Antibody Fv variants against a bacterial DUF433 domain-containing protein

The antibody covered a mixed surface of helices and loops on its target, a bacterial DUF433 domain-containing protein. Aromatic and aliphatic side chains formed a nonpolar patch, with a loop arginine and several acidic residues around it. All structures and binding outcomes here were computed by a structure prediction model, not measured.

Target sequence: MNNLLERITLNPEVVHGKPAIRGTRILVSSILEYLAGGDSIEDILEEFKELTKEDILACLAYASKAINHQEFKVPAA

Starting Fv: VH: QVQLVQSGAEVKKPGASVKVSCKAFGYDFLDYAMHWVRQAPGQGLEWVGWIIPFNGNKRYAQKFQGRVTMTRDTSISTAYMELSRLRSDDTAVYYCARDYDGAPPLYLAYWGQGTMVTVSS VL: DIQMTQSPSSVSASVGDRVTIACQASQSITNFFNWYQQRPGKAPQLLIYKASTLHSGVPSRFSGSGSGTDFTLTINSLQPEDFATYYCQQYKKGLLTFGGGTKLEIK

Predicted complex (target, then binder):
């Protein structure tokens, strides 16, 4: 059973409780920023060799779930 | 209050090495990436690289590959940058700067006071 | 390699003026773009991140805009403390590049 969300932690002792990859201090939001900037999953894994593809996919899964729980407004240009 | 305190000014001869330290206060050193940026007298900012303290992962600007080494000592919340085979054009103020959002690095939110490194014959 | 070109290299203005500083990337960086302010003899300070978001404590007279390759910093109603050098910076793919700087001087 592959539960990607189990790879994400919300530990008050790690980066003030912000969502992070389990066993690390790497923020979900920072991984998403890298992807949004055009980095591939392979680019990120090259820089963070302790991470797996599943860790990156977990960040995306977390973001997908978080969108369903929170409304935000896109700023008018 | 976040504070970065750097080691004092250095005068070196060409061909030597220099190691600059940056001690962090007021936050969990492991949570945030540390950047190094230099500025030659009268010149602009030049990014040297970053290190992530909790695992030691690092990335250097291509210009410095093979000459720079970034390390840290997590027991004393201190980051280091060592630059080898110094040349006169390495004369600059070297800043450490903490990332705004943690790892991986994105923004340079908090800066040290700078360390002047002078390379003279 | 992504190069950042700032213009102008210097500008003279008076207190109360409106000033616009430009920065161009050699390829699209979307909004992965920041502005820094450096007062003489001081370390730089983060001013704006993600092209348009003001850092905490930055006065509302500062604004940033742009996306892709063309970015601007606007300072409305200049104050004496705004006379400094301004740097743009991109961070696409975890590689940081600064622009050459724009020195804002009192007229």
């Amino acid at each position: 059973m592959n539960n990607l969300l189990e790879r994400i932690t919300l530990n008050p002792e790690v980066v003030h409780g912000k969502p992070a990859i389990r066993g690390t201090r790497i923020l979900v939001s920072s991984i998403l920023e890298y992807l949004a900037g055009g980095d591939s999953i392979e680019d990120i894994l090259e820089e963070f060799k302790e991470l797996t593809k599943e860790d990156i996919l977990a960040c995306l899964a977390y973001a997908s779930k978080a969108i369903n729980h929170q409304e935000f407004k896109v700023p008018a240009a | 209050q976040v504070q970065l305190v750097q080691s004092g000014a250095e005068v070196k001869k060409p061909g030597a090495s220099v190691k600059v330290s940056c001690k962090a206060f007021g936050y969990d050193f492991l949570d945030y990436a540390m950047h190094w940026v230099r500025q030659a007298p009268g010149q602009g900012l030049e990014w040297v690289g970053w290190i992530i303290p909790f695992n030691g992962n690092k990335r250097y600007a291509q210009k410095f590959q093979g000459r720079v080494t970034m390390t840290r000592d997590t027991s004393i919340s201190t980051a280091y940058m060592e630059l080898s085979r110094l040349r006169s054009d390495d004369t600059a103020v070297y800043y450490c700067a903490r990332d705004y959002d943690g790892a991986p690095p994105l923004y340079l939110a908090y800066w040290g006071q700078g360390t002047m490194v002078t390379v003279s014959s | 390699d992504i190069q950042m070109t700032q213009s102008p290299s210097s500008v003279s203005a008076s207190v109360g003026d409106r000033v616009t500083i430009a920065c161009q990337a050699s390829q699209s960086i979307t909004n992965f773009f920041n502005w820094y302010q450096q007062r003489p003899g001081k370390a730089p300070q983060l001013l704006i991140y993600k092209a348009s978001t003001l850092h905490s404590g930055v006065p509302s007279r500062f604004s940033g805009s742009g996306s892709g390759t063309d970015f601007t910093l606007t300072i409305n109603s200049l104050q004496p403390e705004d006379f400094a050098t301004y740097y743009c910076q991109q961070y696409k793919k975890g590689l940081l590049t600064f622009g050459g700087g724009t020195k804002l001087e009192i007229k």

Residues were numbered sequentially along each chain, not by an antibody scheme. Each mutant was built on and compared with the template, the best design so far, which was initially the starting Fv.

The first mutant combined heavy-chain p.Asn55His and p.Gly102Thr with light-chain p.Lys92Glu, and came out behind in the prediction. In CDR-H2, Asn55 had hydrogen-bonded to target Glu50, while the other edited residues had only grazed the target. The mutant could not be placed reliably, and no single edit could be blamed.

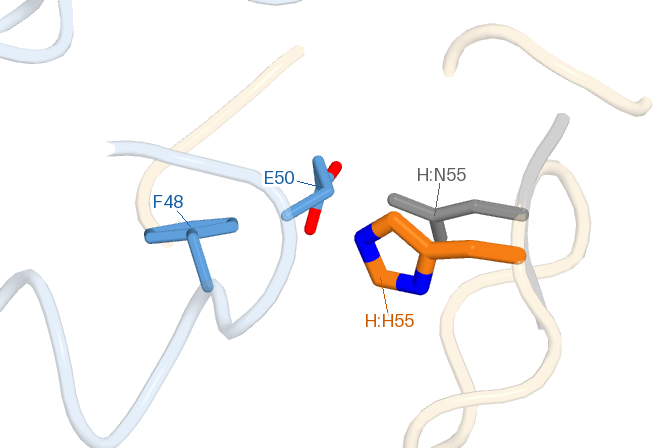
Heavy-chain p.Asn55His beside target Phe48 and Glu50, with the old side chain gray, the new one orange and target residues blue. These views use one predicted model apiece and draw its polar contacts as dashes; the description keeps to bonds found in a majority of the models.

Heavy-chain p.Asn55Asp alone gave a large predicted loss. No dependable binding geometry emerged. Aspartate matches asparagine in size but trades a hydrogen-bond donor for a negative charge, so the bond to target Glu50 probably gave way to repulsion.

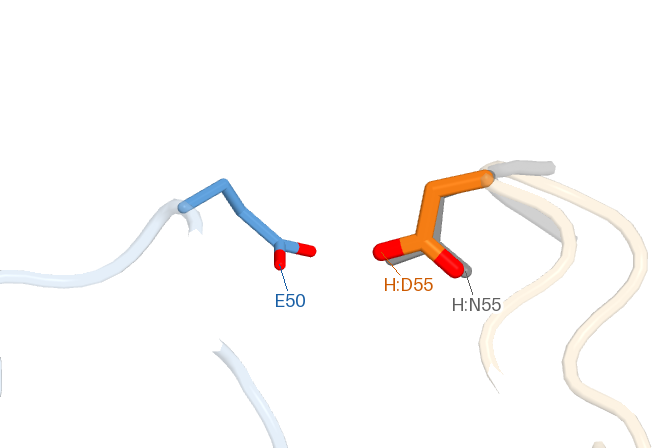
Heavy-chain p.Asn55Asp, overlaid on the template pose, with target Glu50.

Heavy-chain p.Phe54Gln was strongly disfavored by the calculation. This CDR-H2 ring had rested against target Thr24, Arg25 and Ile26, and without it the antibody's placement was uncertain. A flexible, polar glutamine likely could not replace its broad nonpolar face.

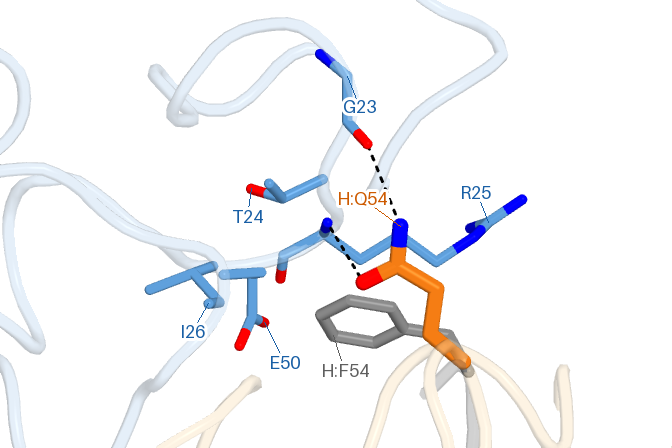
Heavy-chain p.Phe54Gln with target Thr24, Arg25 and Ile26.

Together, heavy-chain p.Leu30Lys, p.Ala103Glu and p.Tyr107Arg were predicted to be very harmful. In CDR-H1, Leu30 had leaned on target Arg25. In CDR-H3, the Ala103 backbone had hydrogen-bonded to target Leu27 and Ser30, and Tyr107 had brushed target Glu33. Lysine near the arginine may have been repelled, but the new arrangement was too uncertain to tell.

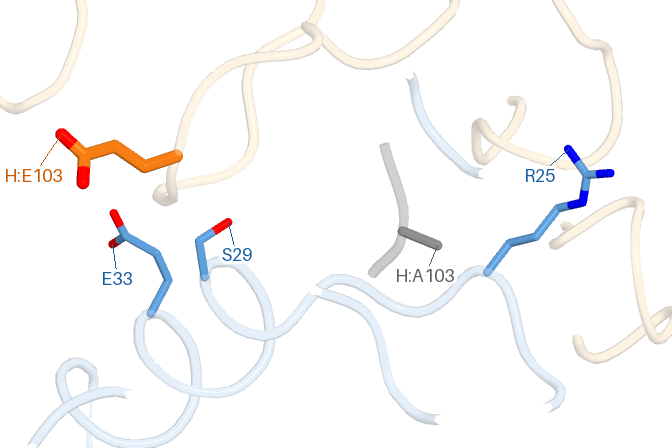
Heavy-chain p.Ala103Glu, overlaid on the template pose, with target Arg25, Ser29 and Glu33.

A mutant carrying heavy-chain p.Pro104Asn and p.Pro105Ile plus light-chain p.Lys50Asn fell far behind in the prediction. In CDR-H3, Pro104 had nestled against target Ser30, Tyr34 and Phe48, and the Pro105 backbone had hydrogen-bonded to that tyrosine. In CDR-L2, Lys50 had formed a salt bridge with target Glu33. No reliable complex emerged, perhaps because loop stiffness and a charge pair were removed together.

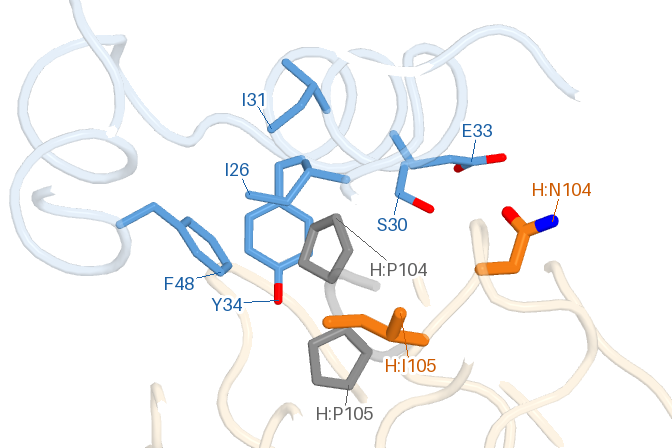
Heavy-chain p.Pro104Asn and p.Pro105Ile, overlaid on the template pose, with target Ser30, Tyr34 and Phe48.

Changing CDR-H1 with heavy-chain p.Leu30Phe, p.Asp31Met and p.Tyr32His brought a large predicted loss. Besides the contact of Leu30 with target Arg25, Asp31 had paired with that arginine's charge and hydrogen-bonded to the target Val15 backbone, while Tyr32 had bonded to target His16. Methionine could fill neither polar role of the aspartate, a plausible contributor, though the new contacts were unresolved.

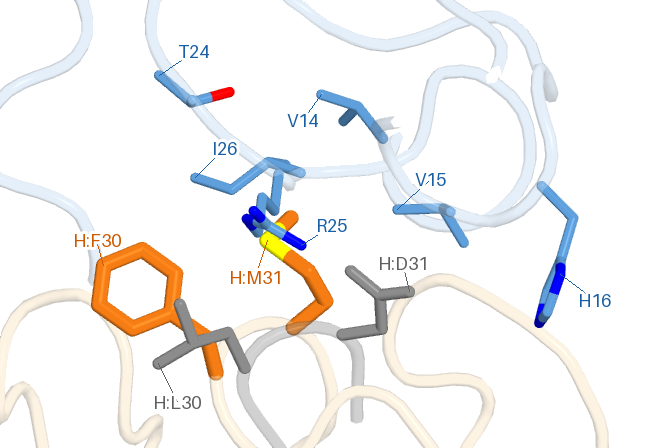
Heavy-chain p.Asp31Met and p.Leu30Phe, overlaid on the template pose, with target Val15, His16 and Arg25.

The calculation strongly disfavored heavy-chain p.Asn57Asp. This CDR-H2 asparagine had also hydrogen-bonded to target Glu50. The mutant had no trustworthy placement, but the result echoed aspartate at heavy-chain position 55, suggesting that the glutamate tolerated a neighboring acid poorly.

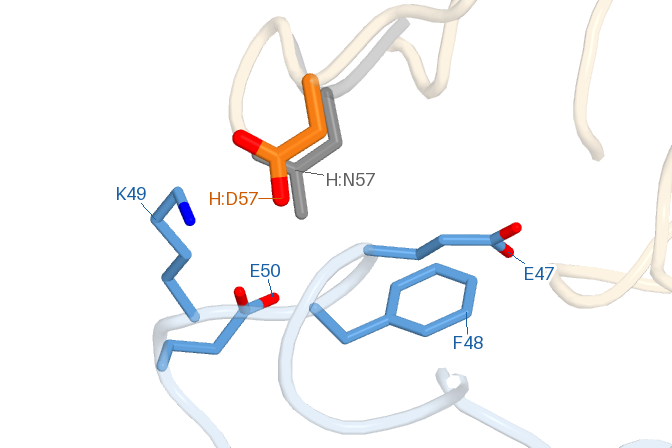
Heavy-chain p.Asn57Asp, overlaid on the template pose, with target Glu47 through Glu50.

Heavy-chain p.Pro105Trp came out far behind in the prediction. Proline had bonded to target Tyr34 through its backbone, and its ring may have held CDR-H3 in a suitable shape. Tryptophan could have loosened or crowded the loop, but the model was too uncertain to show either.

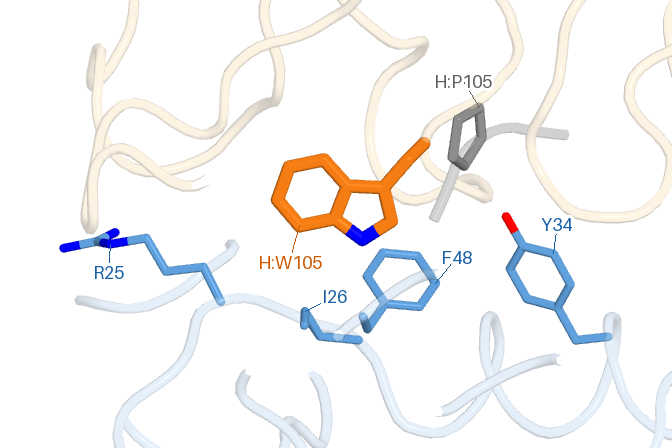
Heavy-chain p.Pro105Trp with target Arg25, Ile26, Tyr34 and Phe48.

Light-chain p.Lys93Tyr, in CDR-L3, was predicted to be very harmful. Lysine had hydrogen-bonded to target Asp39 through its backbone, which tyrosine could also do, so that contact did not explain the result. With no credible complex to inspect, lost positive charge near an acidic surface remained only a possibility.

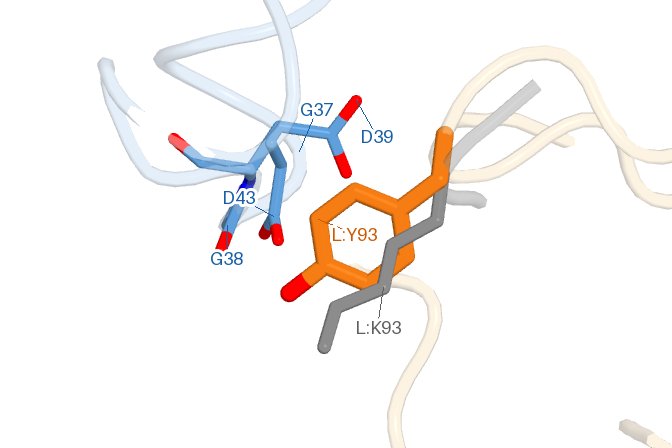
Light-chain p.Lys93Tyr, overlaid on the template pose, with target Asp39 and Asp43.

Next door, light-chain p.Gly94Ser gave a predicted loss. Glycine had only skimmed target Tyr34 and Asp39, and the serine's contacts could not be determined. The loop may have needed glycine's small size or backbone freedom.

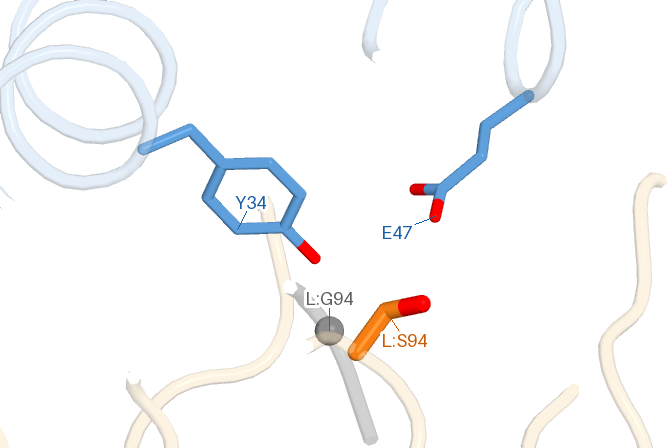
Light-chain p.Gly94Ser, overlaid on the template pose, with target Tyr34 and Glu47.

Heavy-chain p.Ile52Met and p.Ala103Val with light-chain p.Lys92Tyr were strongly disfavored by the calculation. In CDR-H2, Ile52 had lain against target Phe48. Methionine may have fitted that ring less well, or branched valine may have disturbed the CDR-H3 backbone bonds. The uncertain structure left the cause open.

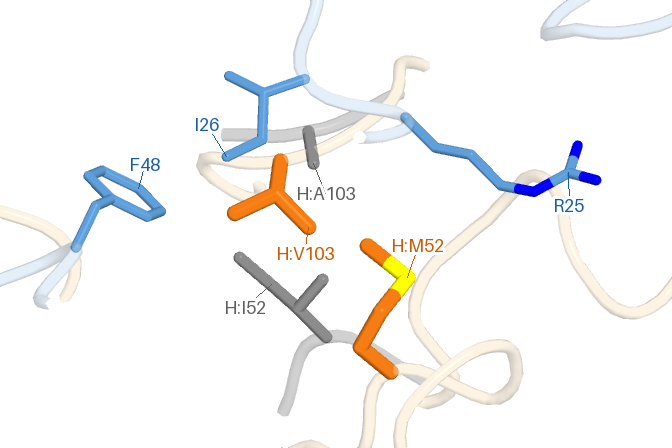
Heavy-chain p.Ala103Val and p.Ile52Met with target Arg25, Ile26 and Phe48.

Light-chain p.Thr30Leu gave a predicted gain, and this mutant became the template. The CDR-L1 threonine had made no consistent contact, whereas leucine just reached target Ala36. A little extra nonpolar contact may have helped, though so faint a touch hardly explained the result.

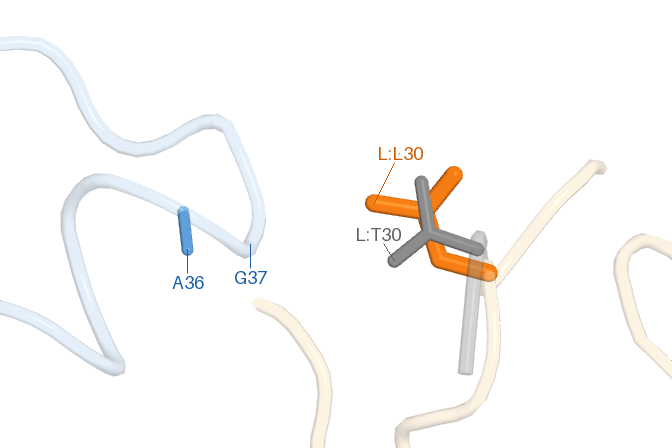
Light-chain p.Thr30Leu with target Ala36 and Gly37.

Heavy-chain p.Trp50His and p.Pro104Tyr with light-chain p.Lys92Phe came out behind the new template in the prediction. In CDR-H2, Trp50 had covered target Glu47 and Phe48, whereas histidine only hydrogen-bonded to the glutamate. Heavy-chain Tyr104 kept proline's contacts with target Ser30 and Tyr34 but lost Ile31 and Phe48, and its neighbors Pro105 and Leu106 lost their interactions with target Tyr34. Light-chain Phe92 met target Gly37 as lysine had. Thinner coverage of the nonpolar patch was the likely cost.

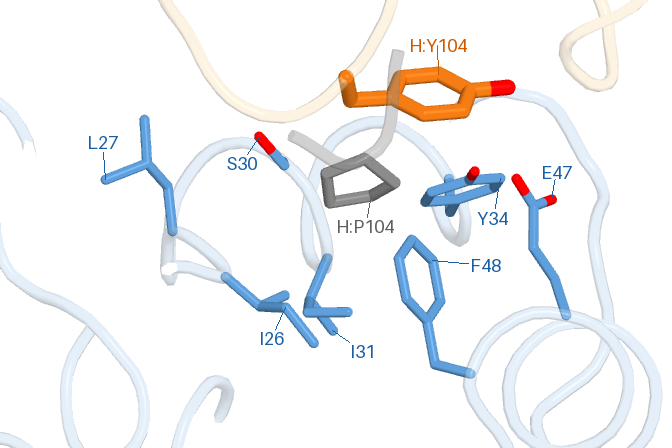
Heavy-chain p.Pro104Tyr with target Ser30, Ile31, Tyr34 and Phe48.

Heavy-chain p.Pro104Met was favored by the calculation and carried forward. Methionine retained the contacts with target Ser30, Ile31, Tyr34 and Phe48 and added Ile26. Its flexible, nonpolar chain probably suited this patch better than polar asparagine or bulky tyrosine, though neither was tested alone. Elsewhere, heavy-chain Ala103 lost its backbone bond to target Leu27, while light-chain Phe32 and Lys93 gained contact with target Tyr34 and Asp43, respectively.

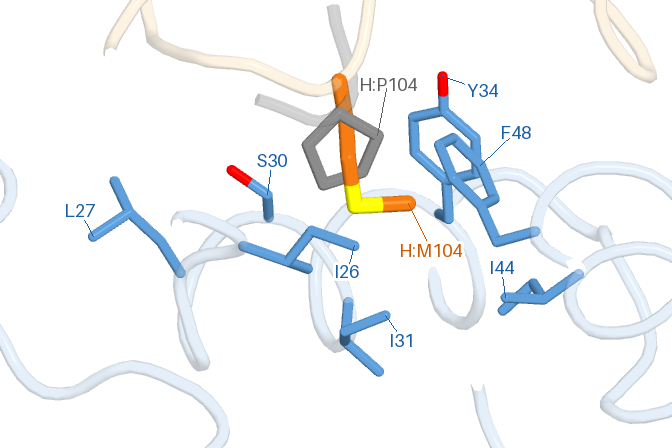
Heavy-chain p.Pro104Met with target Ile26, Ser30, Ile31, Tyr34 and Phe48.

Heavy-chain p.Asn55Ser and p.Leu106Lys, with the light-chain reversion p.Leu30Thr, produced a large predicted gain, and all entered the template. Heavy-chain Ser55 kept the hydrogen bond to target Glu50 and also pressed against it. In CDR-H3, Lys106 lay along target Glu33 and Tyr34 as leucine had, adding a salt bridge to Glu33 and a hydrogen bond to target Ser30. Light-chain Lys50 lost its own bridge to that glutamate. Light-chain Thr30 stayed against target Gly37 and now bonded to its backbone. Adding polar bonds while preserving packing plausibly helped, but no edit could be credited separately.

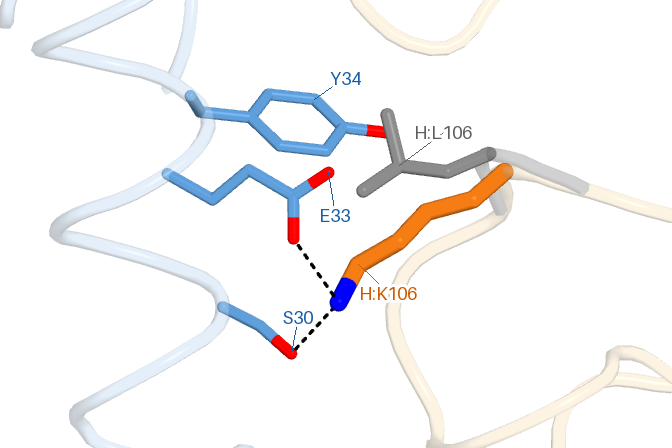
Heavy-chain p.Leu106Lys with target Ser30, Glu33 and Tyr34.

Heavy-chain p.Leu30Gln, p.Tyr32Leu and p.Ala103Gln were predicted to be very harmful. Both glutamines kept contact with target Arg25, but Gln103 lost alanine's contact with target Ile26, and Leu32 lost tyrosine's light touch on target His16. Heavy-chain Phe54 also left target Gly23, and heavy-chain Arg59 lost a bond to the target Glu46 backbone. These small changes suggested a poorer fit but only partly explained so large a drop.

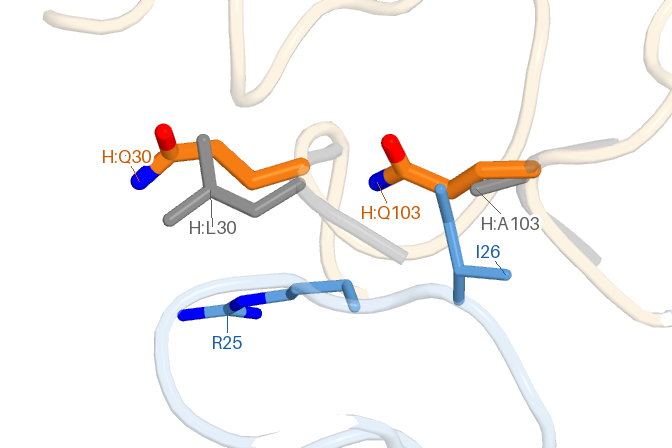
Heavy-chain p.Ala103Gln and p.Leu30Gln with target Arg25 and Ile26.

The best design overall carried heavy-chain p.Asn55Ser, p.Pro104Met and p.Leu106Lys, with the light chain back at its starting sequence. It came out far ahead of the start in the prediction, with a confidently modeled interface.

Final Fv: VH: QVQLVQSGAEVKKPGASVKVSCKAFGYDFLDYAMHWVRQAPGQGLEWVGWIIPFSGNKRYAQKFQGRVTMTRDTSISTAYMELSRLRSDDTAVYYCARDYDGAMPKYLAYWGQGTMVTVSS VL: DIQMTQSPSSVSASVGDRVTIACQASQSITNFFNWYQQRPGKAPQLLIYKASTLHSGVPSRFSGSGSGTDFTLTINSLQPEDFATYYCQQYKKGLLTFGGGTKLEIK

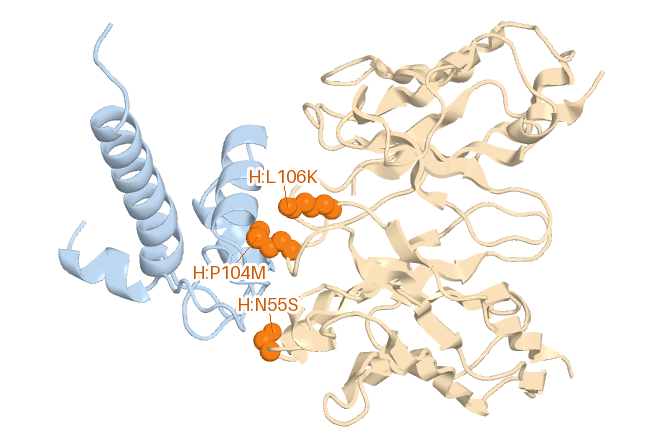
The whole final complex, with the target pale blue, the binder pale orange and side chains differing from the start as orange spheres.

Taken together, the predictions favored nonpolar cover over target Ile26, Ile31, Tyr34 and Phe48. A flexible methionine at heavy-chain position 104 supplied it, supported by heavy-chain Trp50, Ile52 and Pro105, with aromatic Phe54 against the target's Arg25 loop. Around that core they favored complementary polar groups: heavy-chain Asp31 at target Arg25, neutral donors at heavy-chain positions 55 and 57 for target Glu50, heavy-chain Lys106 at target Glu33, and light-chain Lys92 and Lys93 at target Asp39 and Asp43.

The clearest things to avoid came from single edits: aspartate facing target Glu50, glutamine for heavy-chain Phe54, tryptophan for heavy-chain Pro105, tyrosine for light-chain Lys93 and serine for light-chain Gly94. Enlarging heavy-chain Ala103 and altering CDR-H1 were also disfavored by the calculation, but were tested only in combinations.